The target is a TnsA endonuclease N-terminal domain-containing protein from the Terrabacteria group.

Target sequence: MRRRKEGDFTMMSPSEFEEWAARLNLTEEAKSEIQRIRQSPPSRRVGGGRNNVSGRYSSKKMGATIQFESHKVELPAIYMMEFNDNILEYYDQPPQIKVNYFQSKKDENRKMAYWYTADFFVIEKERAYWVEWKTEEELIKKSQDKPDRYFRKNGRWEFAPGKNYATQFDLDFLVRSNSEIMDTST

Starting minibinder: QVEDVSFQEFADHLLSRVKEKGESDKLNEAFKFIMRVEEELLKSPGKIPVVNVGGVEYRFRLPKEESQ

Computed backbone of the complex, before any changes:
């Protein structure tokens, strides 16, 4: 006997979204940002500089096809999100966000801005966040090249421009690496 | 016991079984295992690997589009 009906995805109905947002005490600005993301198709990379690895995952949770470009990083991330009951919804390549950072040149700091696309936007039972997935090697290099933007803090990777953007909505921005999935040795 | 599967069908089935058995602490090991299997499938597209895990035998589907 089946317990659930057809289309067993967990996406929130309009009333469930309102209840979820109220429970988290989200502002109207935060709710609007999240709904914009939920209603947008995935952003695409312009120029197609990386055409050598791509794929599609048919998500039961989302009732939709999820795109990915990295079998080593993004695909395992998709499986983790698909099979984690705390994750209600996840959106690949959410709309770009305008992020700020300071560019250091010979002790002079300049405020810079650019459009940034995270890998996913994730809605959990108790929070929502943008997330960037990269290899540990990529993150180490980025932190050496751009230590004001990428760094470790309290044992976690941070992307300060993304974190600052998310904070205006009382949301989060996470940076995760493949080392969080992989066994260290043996 | 599960024949003619795609990689995603295999992965979904295995991960669902691990989760249904209440073995959530083993989900990370299952993630690592399926990623190793995918790597092998990508390296050897002309071979049909058979994978035995958790008392279940999976037989993978041959690549279908071989015409050029």
């Amino acid at each position: 006997m089946r317990r659930r009906k057809e289309g067993d995805f967990t996406m929130m109905s309009p009333s469930e979204f309102e209840e979820w947002a109220a429970r988290l005490n989200l502002t109207e600005e935060a709710k609007s940002e999240i709904q914009r993301i939920r209603q947008s198709p995935p952003s695409r990379r312009v120029g197609g500089g990386r055409n050598n690895v791509s794929g599609r995952y048919s998500s039961k949770k989302m009732g939709a096809t999820i795109q990915f470009e990295s079998h080593k990083v993004e695909l395992p991330a998709i499986y983790m999100m698909e099979f984690n009951d705390n994750i209600l919804e996840y959106y690949d390549q959410p709309p770009q966000i305008k992020v700020n950072y300071f560019q250091s040149k010979k002790d002079e700091n300049r405020k810079m801005a650019y459009w940034y696309t995270a890998d996913f936007f994730v809605i959990e039972k108790e929070r929502a966040y943008w997330v960037e997935w990269k290899t540990e090697e990529e993150l180490i290099k980025k932190s050496q090249d751009k230590p004001d933007r990428y760094f470790r803090k309290n044992g976690r990777w941070e992307f300060a421009p993304g974190k600052n953007y998310a904070t205006q909505f009382d949301l989060d921005f996470l940076v995760r690496s493949n080392s969080e999935i992989m066994d260290t040795s043996t | 016991q599960v024949e003619d599967v795609s990689f995603q069908e295999f992965a979904d089935h295995l991960l669902s079984r691990v989760k249904e058995k209440g073995e959530s602490d083993k989900l990370n090991e299952a993630f690592k295992f399926i990623m190793r299997v995918e790597e092998e499938l990508l390296k050897s597209p002309g071979k049909i690997p058979v994978v035995n895990v958790g008392g279940v035998e999976y037989r993978f589907r041959l690549p279908k589009e071989e015409s050029q």

All structures and binding effects described here are predicted by computer, not measured in a laboratory.

## Lysine at 34

Would changing the binder's I to K at position 34 leave it worse or better at binding the target than the reference, the best design so far? Far worse, by prediction. I34, on the binder's second helix, rests against the target's Y79, and with lysine there the mutant cannot be placed reliably on the target. A charged side chain is probably a poor partner for this aromatic patch. The starting design remains the reference.

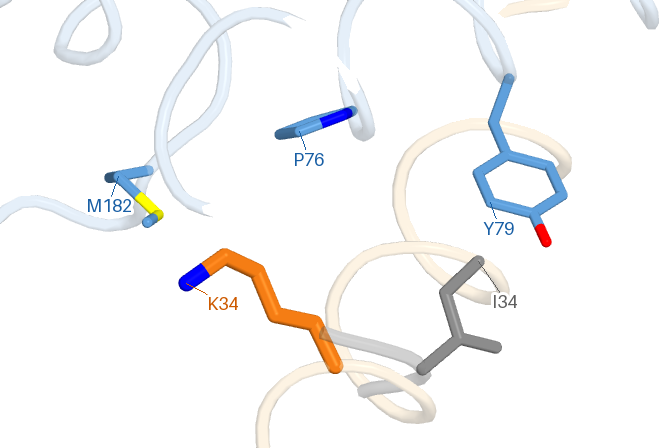
I to K at position 34, overlaid on the earlier pose near the target's P76, Y79 and M182, with the old side chain gray, the new one orange and target residues blue. Only one of the repeated predictions is pictured each time, with dashes for its possible hydrogen bonds; the discussion ignores those that don't recur across predictions.

## Neighbors at 34 and 35

How does a mutant with I to M at position 34 and M to S at position 35 bind? It is predicted to bind much more weakly than the reference, with no dependable docking arrangement. In the reference, I34 meets the target's Y79 while M35 covers its L75 and P76. Small, polar serine could leave that greasy surface exposed, though either replacement may be responsible. Neither is kept.

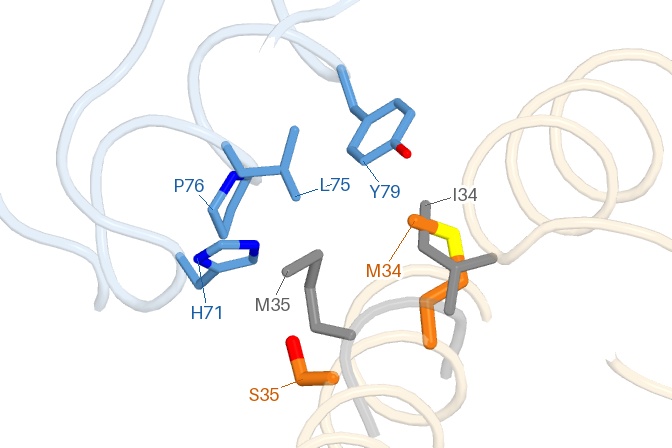
I to M at position 34 and M to S at position 35, beside the target's H71, L75, P76 and Y79.

## Isoleucine at 31

Does F to I at position 31 damage binding? It doesn't; predicted binding improves. On the second helix, F31 touched the target's Y79 and M80, and I31 reaches P76 and I181 as well. The binder's N28 now meets the target's I181 and hydrogen bonds to the E180 backbone, while the binder's M35 gains contact with Y79 and its F7 all but loses it. The compact, branched side chain seems to let the helix settle more snugly. This mutant becomes the reference.

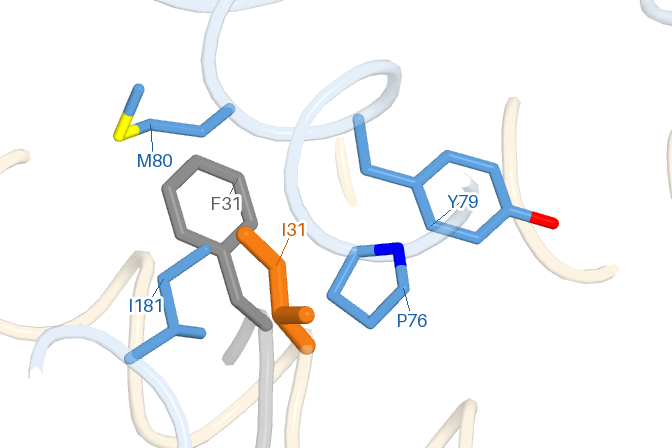
F to I at position 31, among the target's P76, Y79, M80 and I181.

## Tyrosines at 15 and 16

Where does a mutant with L to Y at position 15 and S to Y at position 16 rank? Far below the reference in predicted binding. On the first helix, L15 nestles against the target's Y79 and F83, while S16 only grazes F83. The mutant yields no trustworthy complex, perhaps because the added rings crowd this surface, and is set aside.

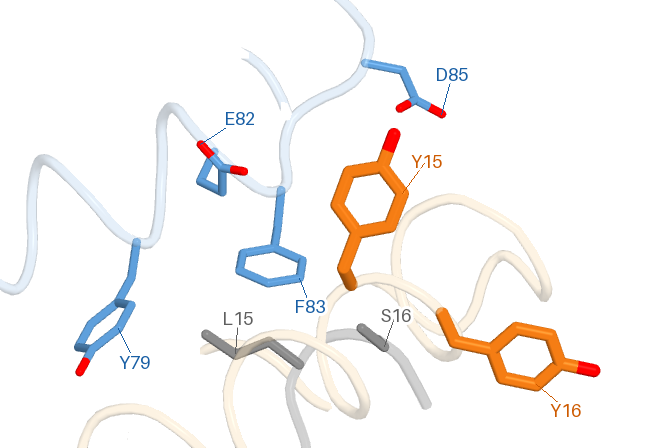
L to Y at position 15 and S to Y at position 16, overlaid on the earlier pose near the target's Y79, E82, F83 and D85.

## Asparagine at 12, arginine at 32

Would the binder hold the target less well or better with D to N at position 12 and K to R at position 32? Better, the prediction says. Like the aspartate before it, N12 hydrogen bonds to the target's Y57 and lies against Y57 and F83. K32 leaned on the target's I181 and M182; R32 keeps M182 and hydrogen bonds to the I181 backbone. The binder's Q8 also gains a bond to the target's R56 backbone.

Arginine is well suited to reaching backbone oxygens, but removing the charge at 12 could matter too. Both replacements enter the reference.

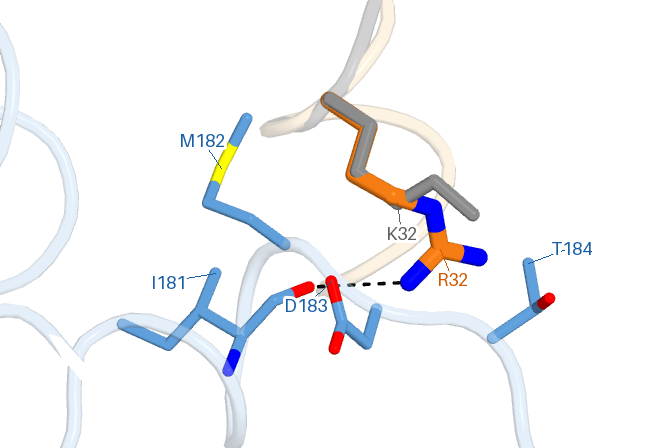
K to R at position 32, beside the target's I181, M182, D183 and T184.

## Glutamate at 15, asparagine at 19

How does binding compare after L to E at position 15 and K to N at position 19? It is expected to be far weaker, and no reliable binding position emerges. The mutant puts a charge where L15 met the target's Y79 and F83, and removes the lysine that touched F83 and formed a salt bridge with the target's D85. Either could be costly, and the reference stands.

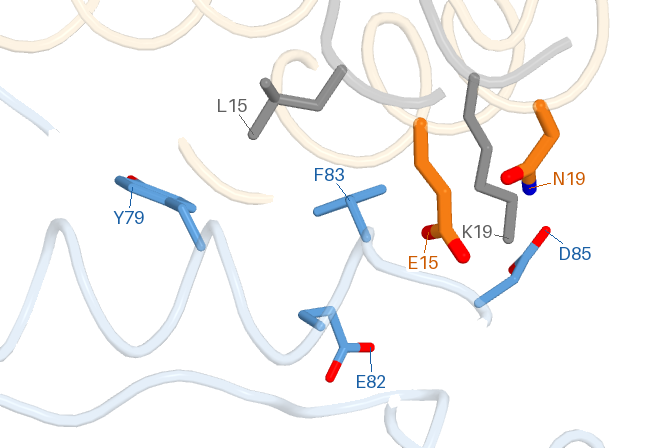
L to E at position 15 and K to N at position 19, overlaid on the earlier pose near the target's Y79, E82, F83 and D85.

## Tyrosine at 7, isoleucine at 15

Do F to Y at position 7 and L to I at position 15 harm binding? They do; predicted binding suffers badly. F7 only brushed the target's Y79, and Y7 has no lasting contact. I15 still meets Y79 and F83, but the binder's L27 loses touch with F83. These modest shifts hardly explain so large a drop. The pair is discarded.

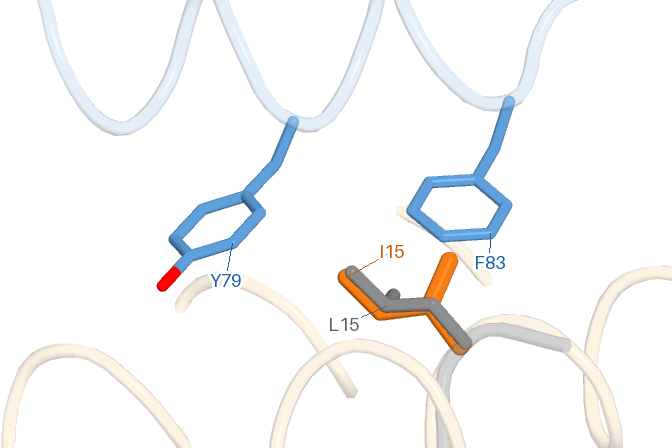
L to I at position 15, beside the target's Y79 and F83.

## Tryptophans at 11 and 12

How should A to W at position 11 with N to W at position 12 be ranked? Far below the reference, as modelled. A11 sat against the target's Y79, which W11 scarcely reaches. W12 gives up the hydrogen bond to the target's Y57 and lies against K60 and F83. The whole binder shifts, suggesting that the original arrangement cannot hold this much bulk. Neither replacement stays.

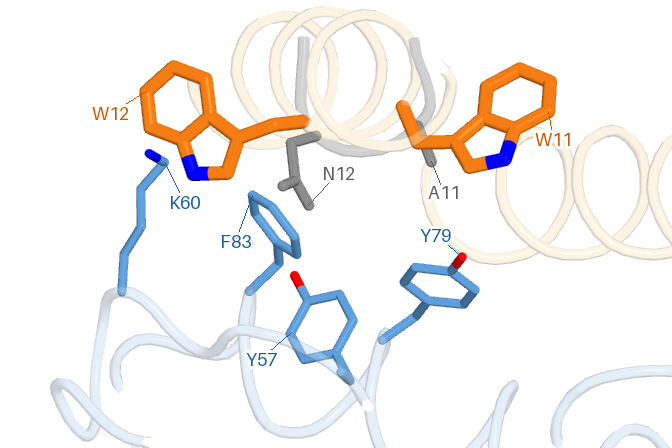
A to W at position 11 and N to W at position 12, near the target's Y57, K60, Y79 and F83.

## Histidine at 19

Would K to H at position 19 weaken or strengthen binding? Neither, according to the prediction. H19 keeps lysine's contacts with the target's F83 and D85, trading the D85 salt bridge for a hydrogen bond, while the binder's N12 slips off F83. A full positive charge appears optional here. The reference keeps K19.

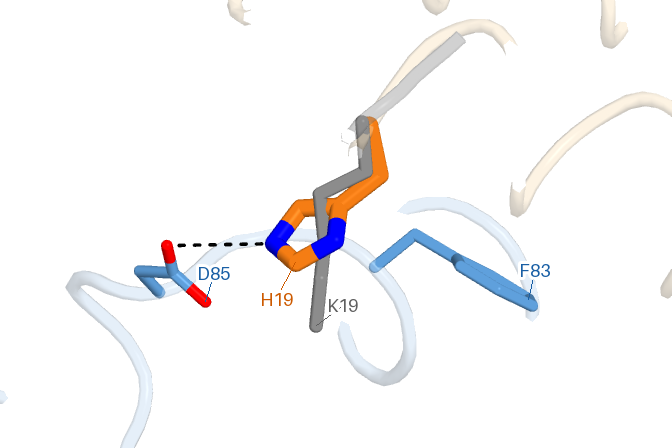
K to H at position 19, beside the target's F83 and D85.

## Glycine at 11

How does the mutant with A to G at position 11 bind? About as well as the reference, by computation. Losing the methyl group leaves only a glancing contact with the target's Y79, yet costs nothing clear, so that group probably contributes little. A11 is retained.

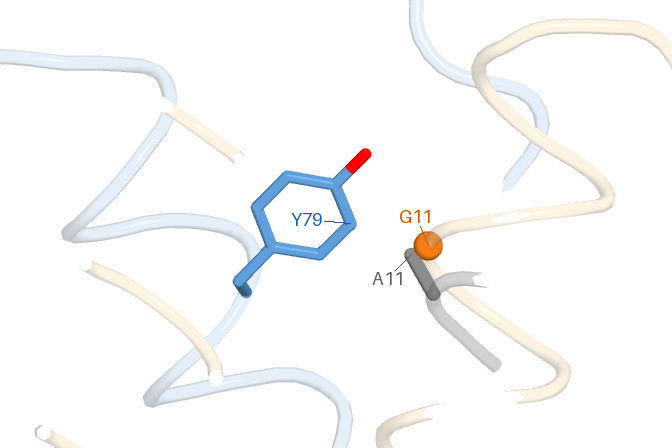
A to G at position 11, next to the target's Y79.

## Arginine at 8

Does Q to R at position 8 damage binding? It doesn't; predicted binding is stable. Like Q8, R8 hydrogen bonds to the target's R56 backbone and rests on Y57. It also touches and hydrogen bonds to the target's Y79, and the binder's L27 picks up the target's N84. The extra contacts bring no clear advantage, so Q8 stays.

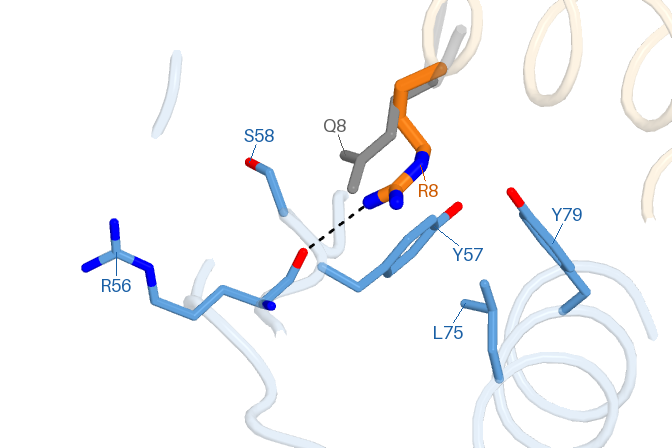
Q to R at position 8, near the target's R56, Y57, S58 and Y79.

## Lysine at 15

Where does L to K at position 15 rank? Far below the reference in the prediction, with no credible placement on the target. This lone replacement shows that position 15 matters in its own right. The target's Y79 and F83 rings likely need a fitted hydrophobic partner, which a flexible, charged lysine does not supply. L15 remains.

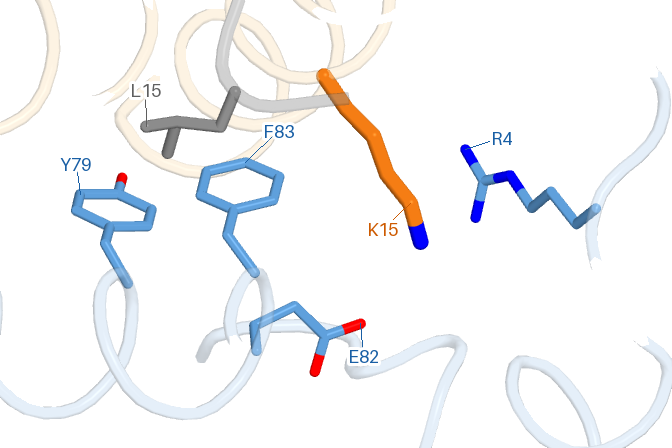
L to K at position 15, near the target's R4, Y79, E82 and F83.

## Isoleucine at 15, tryptophan at 27

Would L to I at position 15 plus L to W at position 27 give a weaker or a stronger binder? A much weaker one, as computed. I15 preserves the contacts with the target's Y79 and F83, and W27 extends leucine's contact with F83 to the target's N84. The binder's Q8 loses its bond to the target's R56 backbone.

Both mutants carrying I15 fare poorly, hinting that leucine's shape or its greater preference for helices matters, although isoleucine is never tested alone. The reference is unchanged.

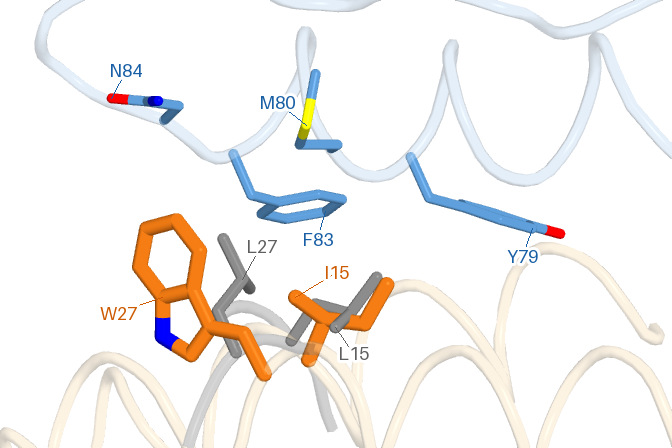
L to I at position 15 and L to W at position 27, near the target's Y79, M80, F83 and N84.

## Aspartate at 8, arginine at 19

How does a mutant with Q to D at position 8 and K to R at position 19 bind? Its predicted binding is much like that of the reference. The shorter D8 lets go of the target's R56 and Y57, while R19 touches the target's F83 and D85 without a salt bridge. These polar links seem dispensable, but the mutant offers no gain and is not adopted.

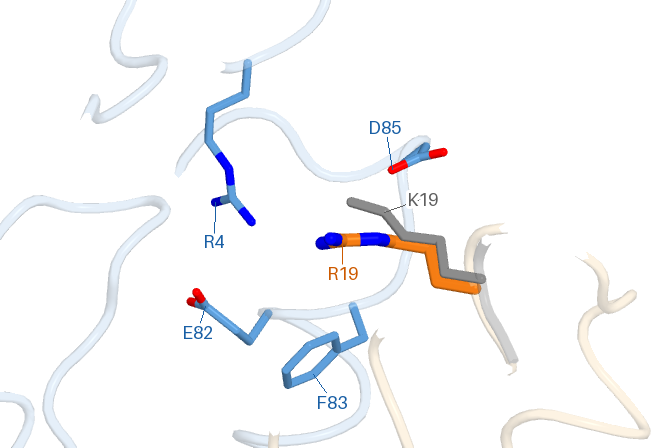
K to R at position 19, near the target's R4, E82, F83 and D85.

## Leucine at 3, aspartate at 38

Do E to L at position 3 and E to D at position 38 hurt binding? They don't; modelled binding improves. Position 3, on the binder's first strand, has no persistent target contact before or after. On the second helix, D38 keeps the hydrogen bond to the target's H71 but no longer lies against it, and the binder's L42 comes into contact with H71. The shorter acid may let the helix approach more closely, though an indirect effect of L3 is possible. Both are carried forward.

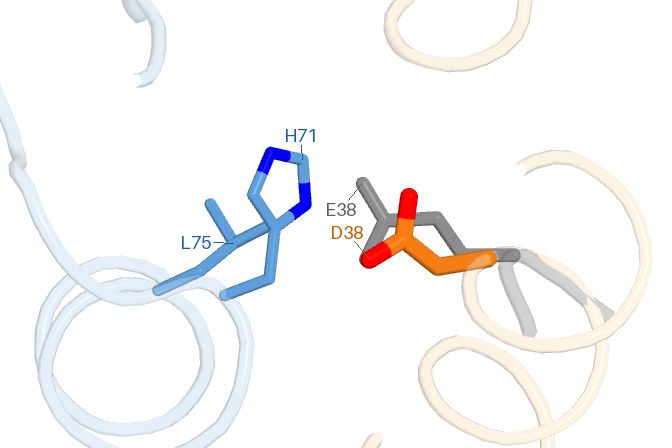
E to D at position 38, beside the target's H71 and L75.

## Tyrosine at 12, leucine at 28

How does N to Y at position 12 with N to L at position 28 rank? Far below the reference in predicted binding. Y12 abandons the target's Y57 for K60 while keeping F83, just as tryptophan did. L28 adds the target's M80 to its I181 contact. The binder's Q8 leaves Y57, and its R32 leans onto I181, losing the target's T184 and a hydrogen bond to the D183 backbone. A large ring at 12 is a recurring suspect, though never isolated. The reference holds.

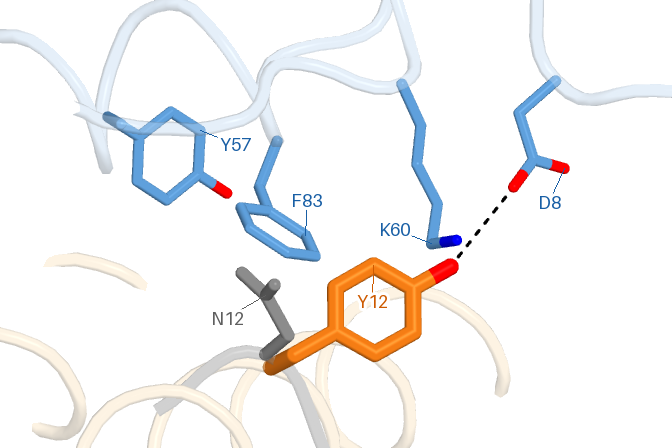
N to Y at position 12, near the target's D8, Y57, K60 and F83.

## Aspartate at 13, alanine at 54

Would H to D at position 13 and G to A at position 54 loosen or tighten the binder's hold on the target? Neither, by prediction. Position 13 on the first helix and position 54 in a loop stay clear of lasting target contact in both designs, which fits the unchanged outcome. Neither replacement is kept.

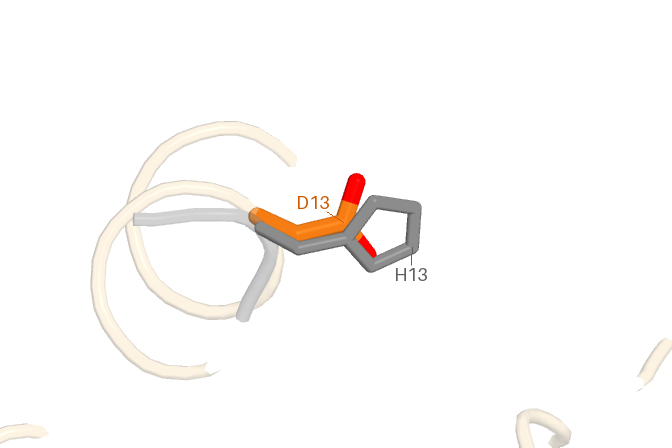
H to D at position 13, with no target residue close enough to be drawn.

## What the predictions favor

The best design carries E to L at position 3, D to N at position 12, F to I at position 31, K to R at position 32 and E to D at position 38. It is predicted to bind far better than the starting design, with a confidently modelled interface.

Final sequence: QVLDVSFQEFANHLLSRVKEKGESDKLNEAIRFIMRVDEELLKSPGKIPVVNVGGVEYRFRLPKEESQ

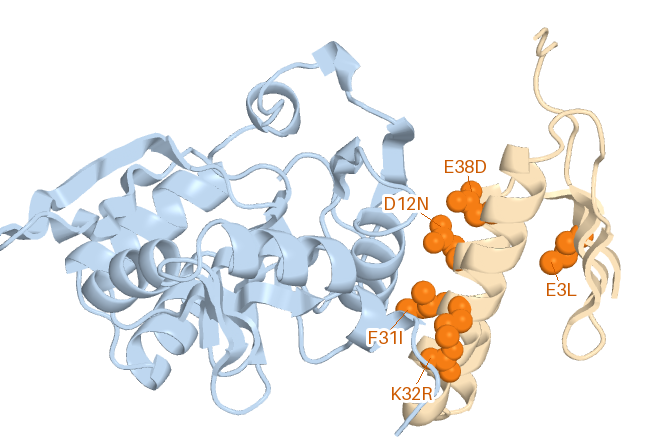
The final complex, with the target pale blue, the binder pale orange and side chains that differ from the start shown as orange spheres.

The predictions favor two helices covering the target's L75, P76, Y79, M80, F83 and I181 with well-fitted aliphatic side chains. The binder's L15, I31 and I34 have the clearest support, with L27 and M35 completing the patch.

Around it, the favored design uses a small polar residue at 12 to bond to the target's Y57, arginine at 32 for the I181 and D183 backbone, and aspartate at 38, alongside L42, for H71. These replacements arrived in pairs, so their individual worth is uncertain. Binder positions 8 and 19 accept several polar side chains, and 11 accepts alanine or glycine.

Above all, the predictions argue against lysine at 15 or 34. The paired replacements also warn against other departures from leucine at 15, large rings at 11 and 12, and serine at 35.